# Design review: a nanobody against a SWIM zinc finger protein

The target was a SWIM zinc finger family protein from Bifidobacterium longum, possibly a single domain of it. All structures and changes in binding described here were computed, and none was measured experimentally.

Target sequence: MTAEVDDGFFQLFERRIFVRGEAYYDAGKVDPPVMIAENLWHTVVRGNDDYQVDIRLRHGKVISAACACQYSQRATYCKHVAAVLIFMRESRRRELDESQDQVSEFLI

Starting nanobody: QVQLVESGGGLVQPGGRLRLSCAASGFEGEPYSMQWYRQSPGTERELVAAIALYFDITDYGDSVKGRFTISRDNAKTTVYLEMNSLKPEDTATYYCSARQIGPQYWGRGTQVTVSS

In silico complex, binder last:
């Protein structure tokens, strides 16, 4: 099961932080998030240290986020949270693309 | 071996207070989250409150927001539901649940009855 994340979520981040989050995602550092309750997702982002990340989403909107890293002590939207949100959005997009491919094969 | 044991249910007058407890045991490590659900006869089970245990992130059902508070014991895997301003509509069997990767575990439930 994948989560909906609104396209505009990148606006929550400073540009330089989001770019670093993209790099983490591209490098495969995000474990697949697990839904741990309705609207609550948990994962680990791997790097020099591993950091737990929790995200609350409603109707595609980020309601809250938490990360164990030092940057997050000063700002909610660190590169690790960015990487997780990118992962979640891309996982949803892949799921929808797979559904399209199955329908196309069926129709041909 | 996983066990969730609820306690603290009972009969209370409208406007009253109750505190439910749920003790979890038998997990390897802590579960990722714990929740309270409730169900009245003839209705679907509904989420009352949830807590993600690593960061203490909480969520509440709309009908209880502002009246109920979920919390946890820092020393053990026990969660609480503080129920204030109770209404007859809160009458239900209250279930504790816990999640790890994959399975969700359930307690047997405790009855809460709000009546004059």
């Amino acid at each position: 099961m994948t989560a909906e994340v609104d396209d505009g979520f990148f606006q929550l981040f400073e540009r330089r932080i989001f770019v670093r989050g993209e790099a983490y995602y591209d490098a495969g550092k995000v474990d697949p998030p697990v839904m741990i309750a309705e609207n609550l997702w948990h994962t680990v982002v791997r790097g020099n240290d591993d950091y737990q990340v929790d995200i609350r989403l409603r109707h595609g909107k980020v309601i809250s986020a938490a990360c164990a890293c030092q940057y997050s002590q000063r700002a909610t939207y660190c590169k690790h949270v960015a990487a997780v949100l990118i992962f979640m959005r891309e996982s949803r997009r892949r799921e929808l693309d797979e559904s399209q491919d199955q329908v196309s094969e069926f129709l041909i | 071996q996983v066990q969730l044991v609820e306690s603290g249910g009972g009969l209370v007058q409208p406007g009253g207070r109750l505190r439910l407890s749920c003790a979890a045991s038998g997990f390897e490590g802590e579960p990722y989250s714990m929740q309270w659900y409730r169900q009245s006869p003839g209705t679907e089970r509904e989420l009352v409150a949830a807590i993600a245990l690593y960061f203490d992130i909480t969520d509440y059902g709309d009908s209880v927001k502002g009246r109920f508070t979920i919390s946890r014991d820092n020393a053990k895997t026990t969660v609480y539901l503080e129920m204030n301003s109770l209404k007859p509509e809160d009458t239900a069997t209250y279930y504790c649940s816990a999640r790890q990767i994959g399975p969700q575990y359930w307690g047997r439930g405790t009855q809460v009855t709000v009546s004059s």

Residues are numbered sequentially along each chain, without an antibody numbering scheme, and swaps always refer to the binder.

The starting design sat on the target's beta strands and an adjoining loop. In CDR1, Tyr32 rested on target Ile36 and His42, while Ser33 and Gln35 hydrogen-bonded to the backbone of that isoleucine, which Arg99 of CDR3 also touched. In CDR2, Tyr54 met target Gln52, Phe55 covered target residues 52–54 and 66–68, and Ile57 lay against target Leu40 and Asp54. The binder's Asp59 hydrogen-bonded to target Asn39 and formed salt bridges with target Arg56 and Arg58.

## CDR2 across the strands

Trial 1, Phe55Gly+Ile57Gly, was predicted to be severely damaging, and left no reliable binding pose. It removed the phenyl ring spanning two target strands and the side chain on target Leu40. Lost packing and a more flexible loop could both have contributed.

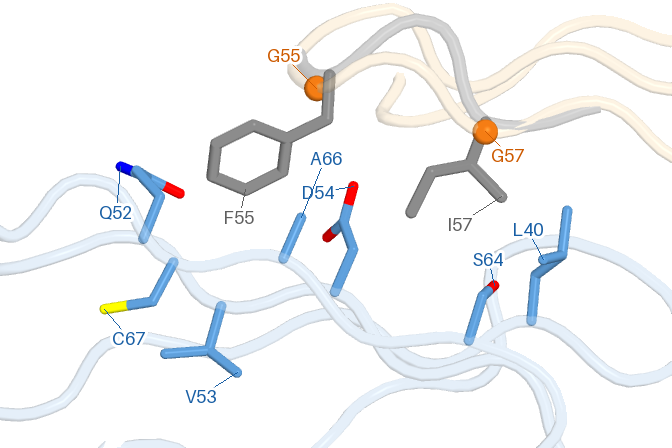
Phe55Gly+Ile57Gly laid onto the earlier pose near target Leu40, Asp54 and Ala66, with old side chains gray, new ones orange and target residues blue. Only one of the repeated predictions is pictured each time, with dashes for its possible hydrogen bonds; a bond that most other predictions lack is treated as absent in the text.

In trial 2, Ser33Thr+Ile57Gln was also predicted to be very damaging, with no dependable pose. Threonine added a methyl group where serine had bonded to the backbone of target Ile36, and glutamine put a long polar chain where isoleucine had met target Leu40. Either might have fitted poorly.

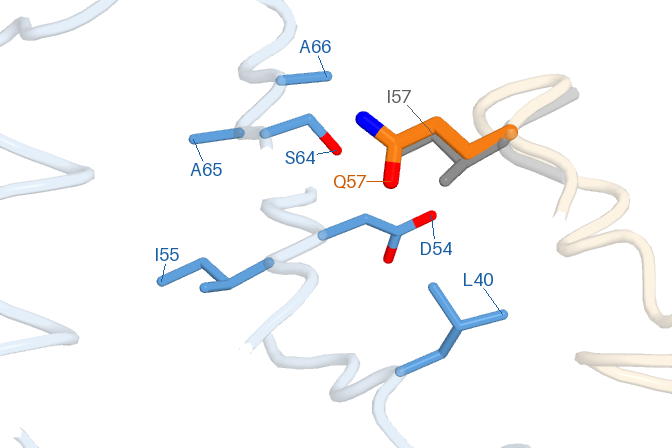
Ile57Gln laid onto the earlier pose beside target Leu40, Asp54 and Ser64.

Trial 3 made the single swap Asp59Arg, predicted to be highly damaging. The model could no longer place the binder with confidence. Aspartate had paired with target Arg56 and Arg58, so a long, positive side chain here probably brought repulsion and crowding.

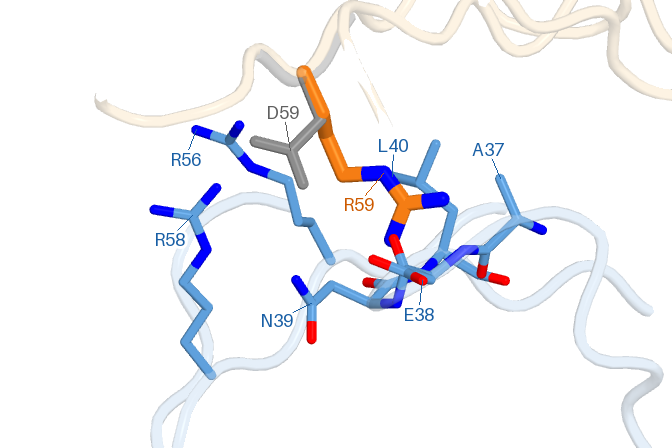
Asp59Arg laid onto the earlier pose near target Asn39, Arg56 and Arg58.

Phe55Asn+Asp59Val, in trial 4, was predicted to be severely damaging too, and gave no trustworthy pose. Asparagine replaced the broad ring on the strands, while valine could offer neither the hydrogen bond to target Asn39 nor the salt bridges. Their separate effects were unresolved.

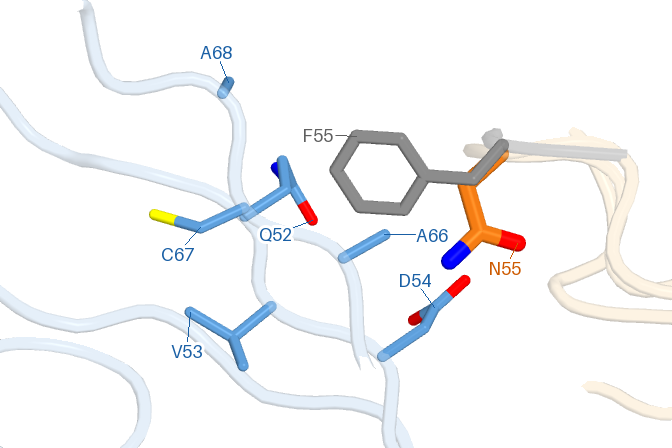
Phe55Asn laid onto the earlier pose near target Gln52, Asp54 and Ala66.

## Around target Ile36 and Gln52

Trial 5, Arg99Gln, was predicted to be advantageous and became the best design so far. Both side chains touched target Ile36, and binder Thr58 lost a backbone hydrogen bond to target Arg56. A neutral residue may have suited the hydrophobic isoleucine better, but the contacts did not explain the gain.

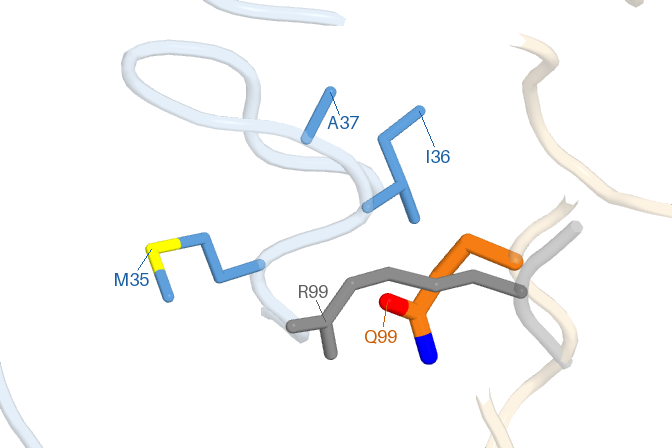
Arg99Gln beside target Met35, Ile36 and Ala37.

Building on that design, trial 6 introduced Tyr54Phe+Ile57Gly, which was predicted to be strongly damaging. No convincing pose emerged. Tyr54, on target Gln52, lost only its hydroxyl, and Ile57 had by then been just grazing the strands. Glycine may have loosened CDR2, although it was not tested alone.

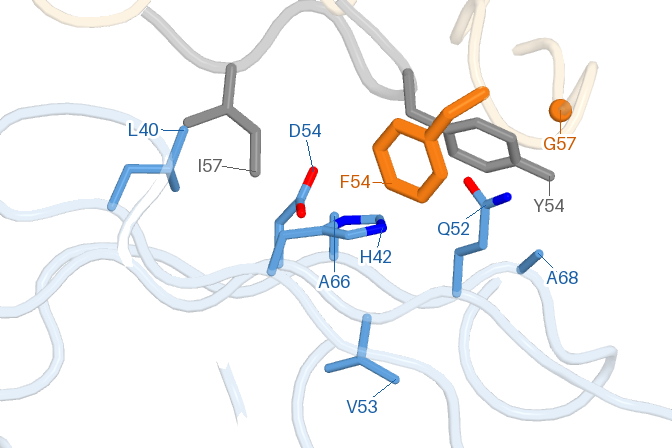
Tyr54Phe+Ile57Gly near target Leu40, Gln52 and Asp54.

For trial 7, Ser33Ala+Tyr54Leu, the prediction was advantageous, and both swaps were carried forward. Alanine gave up serine's hydrogen bond but stayed against target Ile36, and leucine kept the contact with target Gln52. Binder Gln35 shifted onto target Ile36, and binder Ile57 settled against target Leu40. The smaller side chains may together have let the surfaces fit more closely.

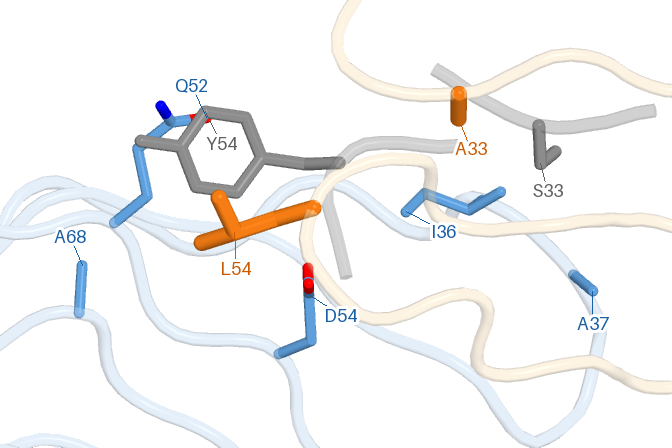
Ser33Ala+Tyr54Leu beside target Ile36 and Gln52.

Tyr32Phe+Phe55Ser followed in trial 8 and was predicted to be advantageous, making it the best design so far. Phe32 kept target Ile36 and His42 and added Val34, a hydrophobic neighbor suited to a ring without a hydroxyl. Ser55 traded packing on target Ala66, Cys67 and Ala68 for a hydrogen bond to target Asp54. Binder Ile57 also reached target Ser64, and binder Asp62 no longer sat near the like charge of target Glu38. Neither swap could be credited alone.

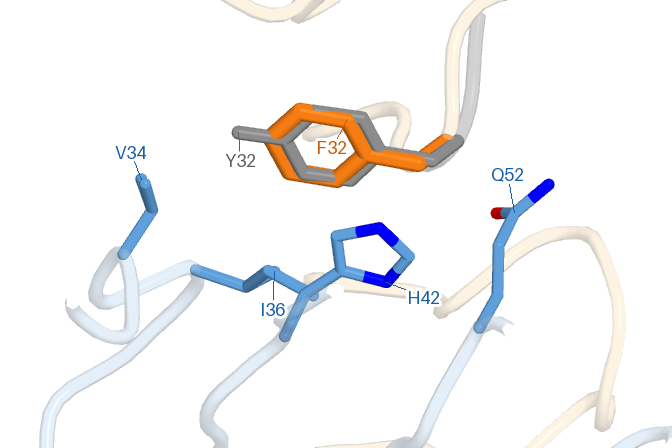
Tyr32Phe beside target Val34, Ile36 and His42.

## Around target Leu40 and Arg56

Trial 9 tested Ala50Val+Asp59Asn, predicted to be very damaging, and the pose became uncertain. Valine added bulk where alanine already touched target Ile36. Asparagine removed the charge from a residue that had paired with target Arg56, bonded to the Asn39 backbone and rested on Ala37 and Leu40. Crowding at binder position 50 was one possible cause.

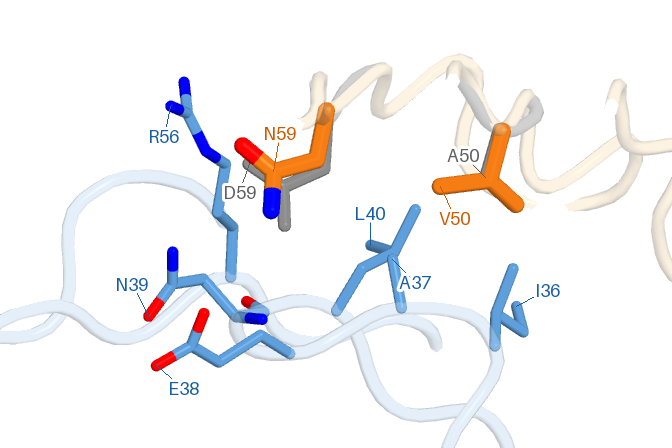
Ala50Val+Asp59Asn laid onto the earlier pose near target Ile36, Asn39 and Arg56.

In trial 10, Ser55Leu+Asp59Pro was predicted to be tolerated, with no clear change, and was not kept. Leucine bonded to target Asp54 through the backbone and spread over target Ser64, Ala65 and Ala66. Proline retained target Ala37 and Leu40 but lost the hydrogen bond and salt bridge. The added packing may have offset those polar losses.

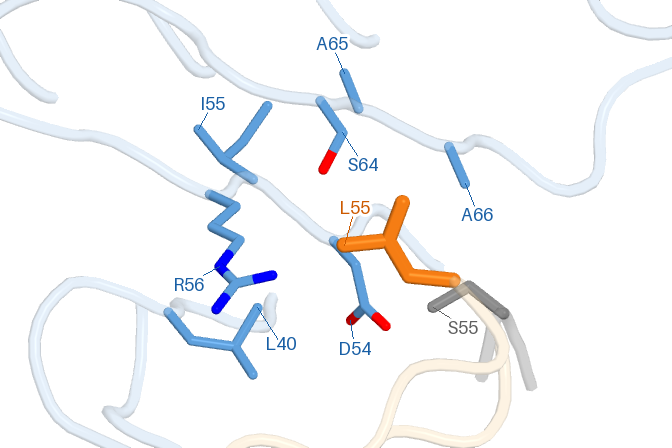
Ser55Leu near target Asp54, Ser64, Ala65 and Ala66.

The pair in trial 11, Ile57Tyr+Asp59His, was predicted to be highly damaging. The binder adopted a different pose. Position 57 left target Leu40, Arg56, Ser64 and Ala65 for Ile36, His42 and Gln52, while His59 touched only target Ile36. The two rings were perhaps too bulky for the original arrangement.

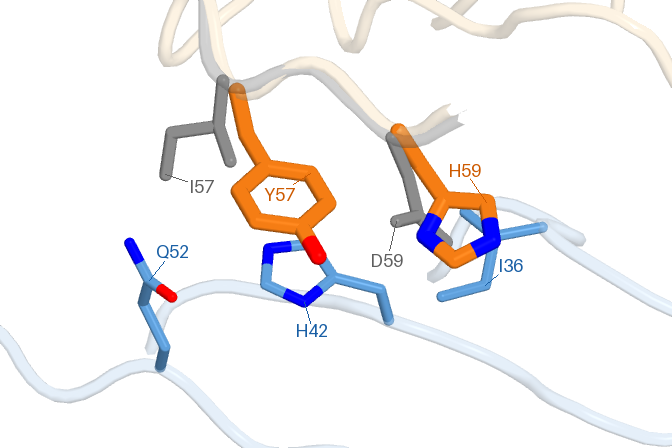
Ile57Tyr+Asp59His near target Ile36, His42 and Gln52, with the old binder laid onto the new pose.

Trial 12, Ile57Ser, was predicted to be tolerated, leaving the best design so far in place. Serine only brushed target Leu40, Arg56 and Ser64, and binder Asp59 lost its salt bridge. New contacts from binder Ala52 to target Leu40, and from binder Leu54 to target Val53 and Ala66, may have compensated.

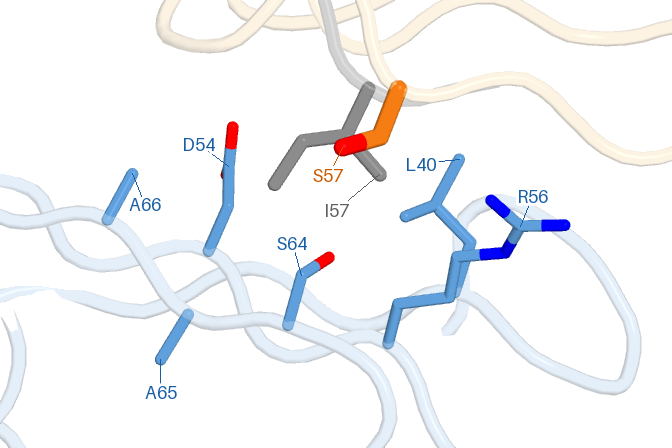
Ile57Ser near target Leu40, Arg56 and Ser64.

## The patch at target Val34 and the neighboring strands

Phe32Thr+Thr58Gln, in trial 13, was predicted to be severely damaging. The short threonine kept target His42 but lost Val34 and Ile36. Position 58, previously in faint contact, gained a backbone hydrogen bond to target Arg56. The lost hydrophobic cover seemed the likelier cause.

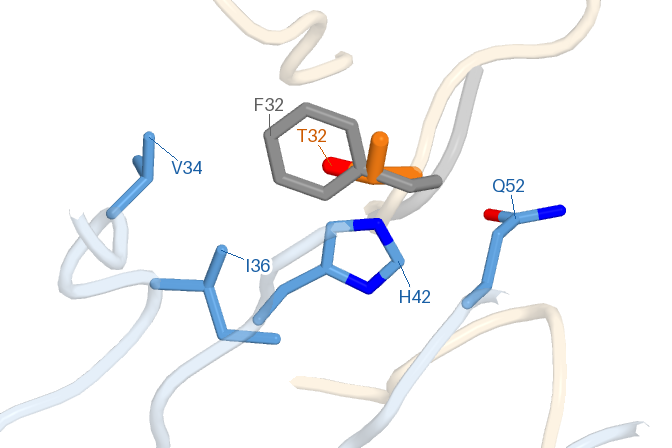
Phe32Thr near target Val34, Ile36 and His42.

Trial 14 changed the same position alone, and Phe32Trp was predicted to be damaging. Despite its size, tryptophan also lost target Val34 and Ile36 and kept only His42. This suggested that the shape of the ring mattered more than its area.

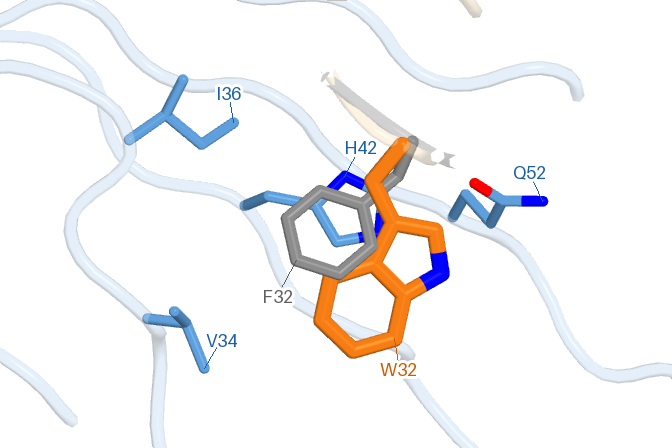
Phe32Trp near target Val34, Ile36 and His42.

In trial 15, Phe32Leu+Ser55Asp was predicted to be strongly damaging, with no reliable pose. Leucine lacked the flat ring that had covered target Val34, Ile36 and His42. Aspartate placed a negative charge where serine had bonded to target Asp54, so repulsion may have contributed.

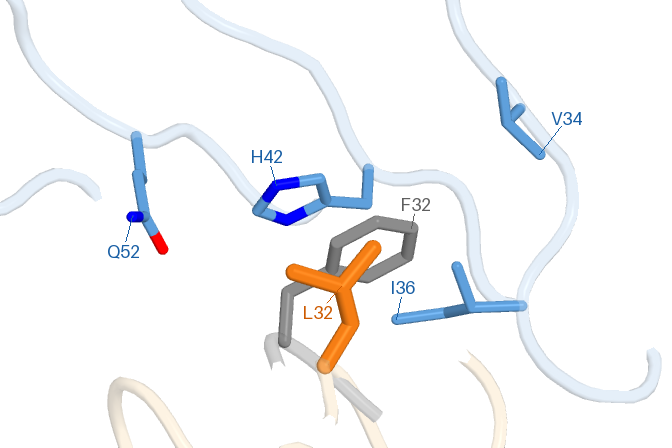
Phe32Leu near target Val34, Ile36 and His42.

Ala52Ser, the only swap in trial 16, was predicted to be very damaging. Serine turned a packing contact with target Asp54 into a hydrogen bond, but binder Ser55 lost its packing on that aspartate and binder Asp59 slipped off target Leu40. The new bond may have come at the expense of the surrounding fit.

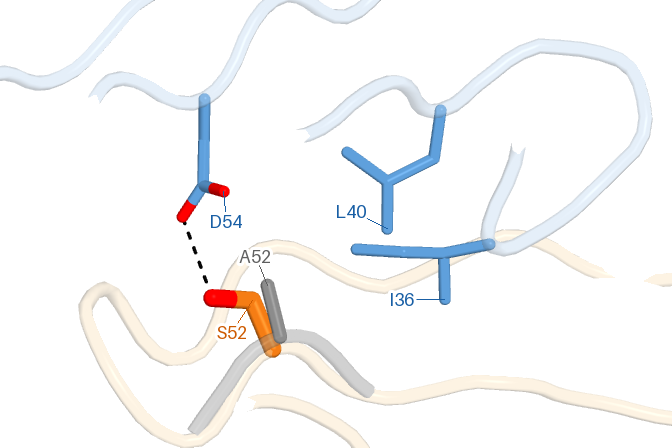
Ala52Ser near target Ile36, Leu40 and Asp54.

Trial 17, Ile57Val, was likewise predicted to be highly damaging. Valine kept target Leu40 and Arg56 but lost Ser64 and Ala65, and binder Ser55 and Asp59 lost the same packing as in trial 16. Size alone could not explain this, because serine had been tolerated. The difference may have been that neighboring residues made no compensating contacts.

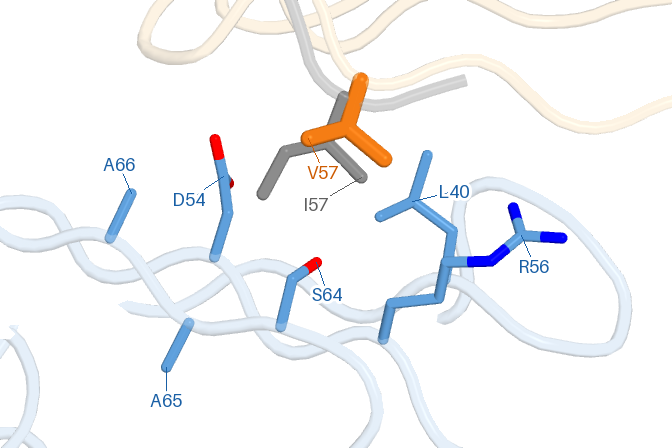
Ile57Val near target Leu40, Arg56, Ser64 and Ala65.

With Ala50Gly+Ala52Gly, trial 18 was predicted to be severely damaging and yielded no credible pose. The two methyl groups had rested on target Ile36 and Asp54, respectively. Removing them probably left gaps and made CDR2 more flexible.

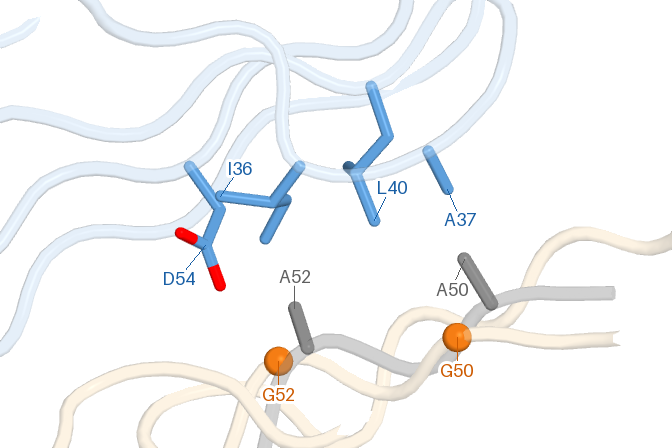
Ala50Gly+Ala52Gly near target Ile36, Leu40 and Asp54.

Trial 19, Ala50Asn+Asp59Leu, was predicted to be strongly damaging, again without a dependable pose. Asparagine put a larger, polar group against target Ile36, while leucine could not reproduce aspartate's bonds to target Asn39 and Arg56. Either swap could have been responsible.

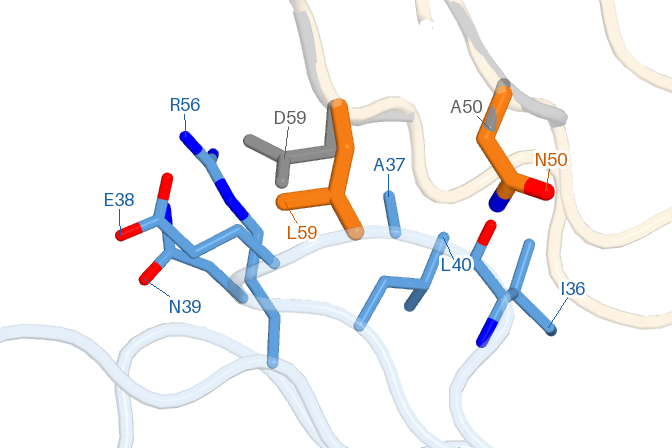
Ala50Asn+Asp59Leu laid onto the earlier pose near target Ile36, Asn39 and Arg56.

## What the target wants from a binder

The best design overall came from trial 8 and carried Tyr32Phe+Ser33Ala+Tyr54Leu+Phe55Ser+Arg99Gln. It was predicted to bind far better than the start, with moderate confidence in the modelled interface.

Final nanobody: QVQLVESGGGLVQPGGRLRLSCAASGFEGEPFAMQWYRQSPGTERELVAAIALLSDITDYGDSVKGRFTISRDNAKTTVYLEMNSLKPEDTATYYCSAQQIGPQYWGRGTQVTVSS

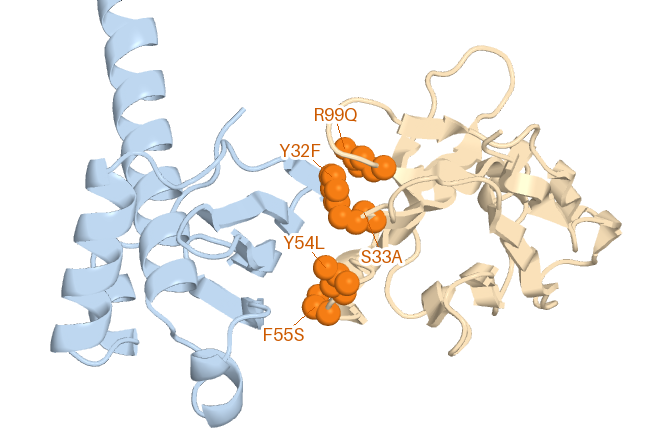
The whole final complex, with the target pale blue, the binder pale orange and side chains that differ from the start as orange spheres.

The predictions favored close, mostly nonpolar packing around target Ile36. In the binder, that meant phenylalanine at 32 to cover target Val34, Ile36 and His42, alanine at 33 and 50, and Gln35 bonding to the target backbone. Neutral glutamine was preferred to arginine at 99.

Across the neighboring strands, they favored binder Ala52 and Ser55 at target Asp54, binder Leu54 at target Gln52, and binder Ile57 over target Leu40 and Ser64, although serine was tolerated at 57. Binder Asp59 suited target Asn39 and Arg56, yet its salt bridge was dispensable in variants that gained packing elsewhere.

The clearest binder residues to avoid, each predicted to be damaging alone, were arginine at 59, tryptophan at 32, serine at 52 and valine at 57. Glycines in CDR2 and replacements for Ala50 were also disfavored, though only ever tested in pairs.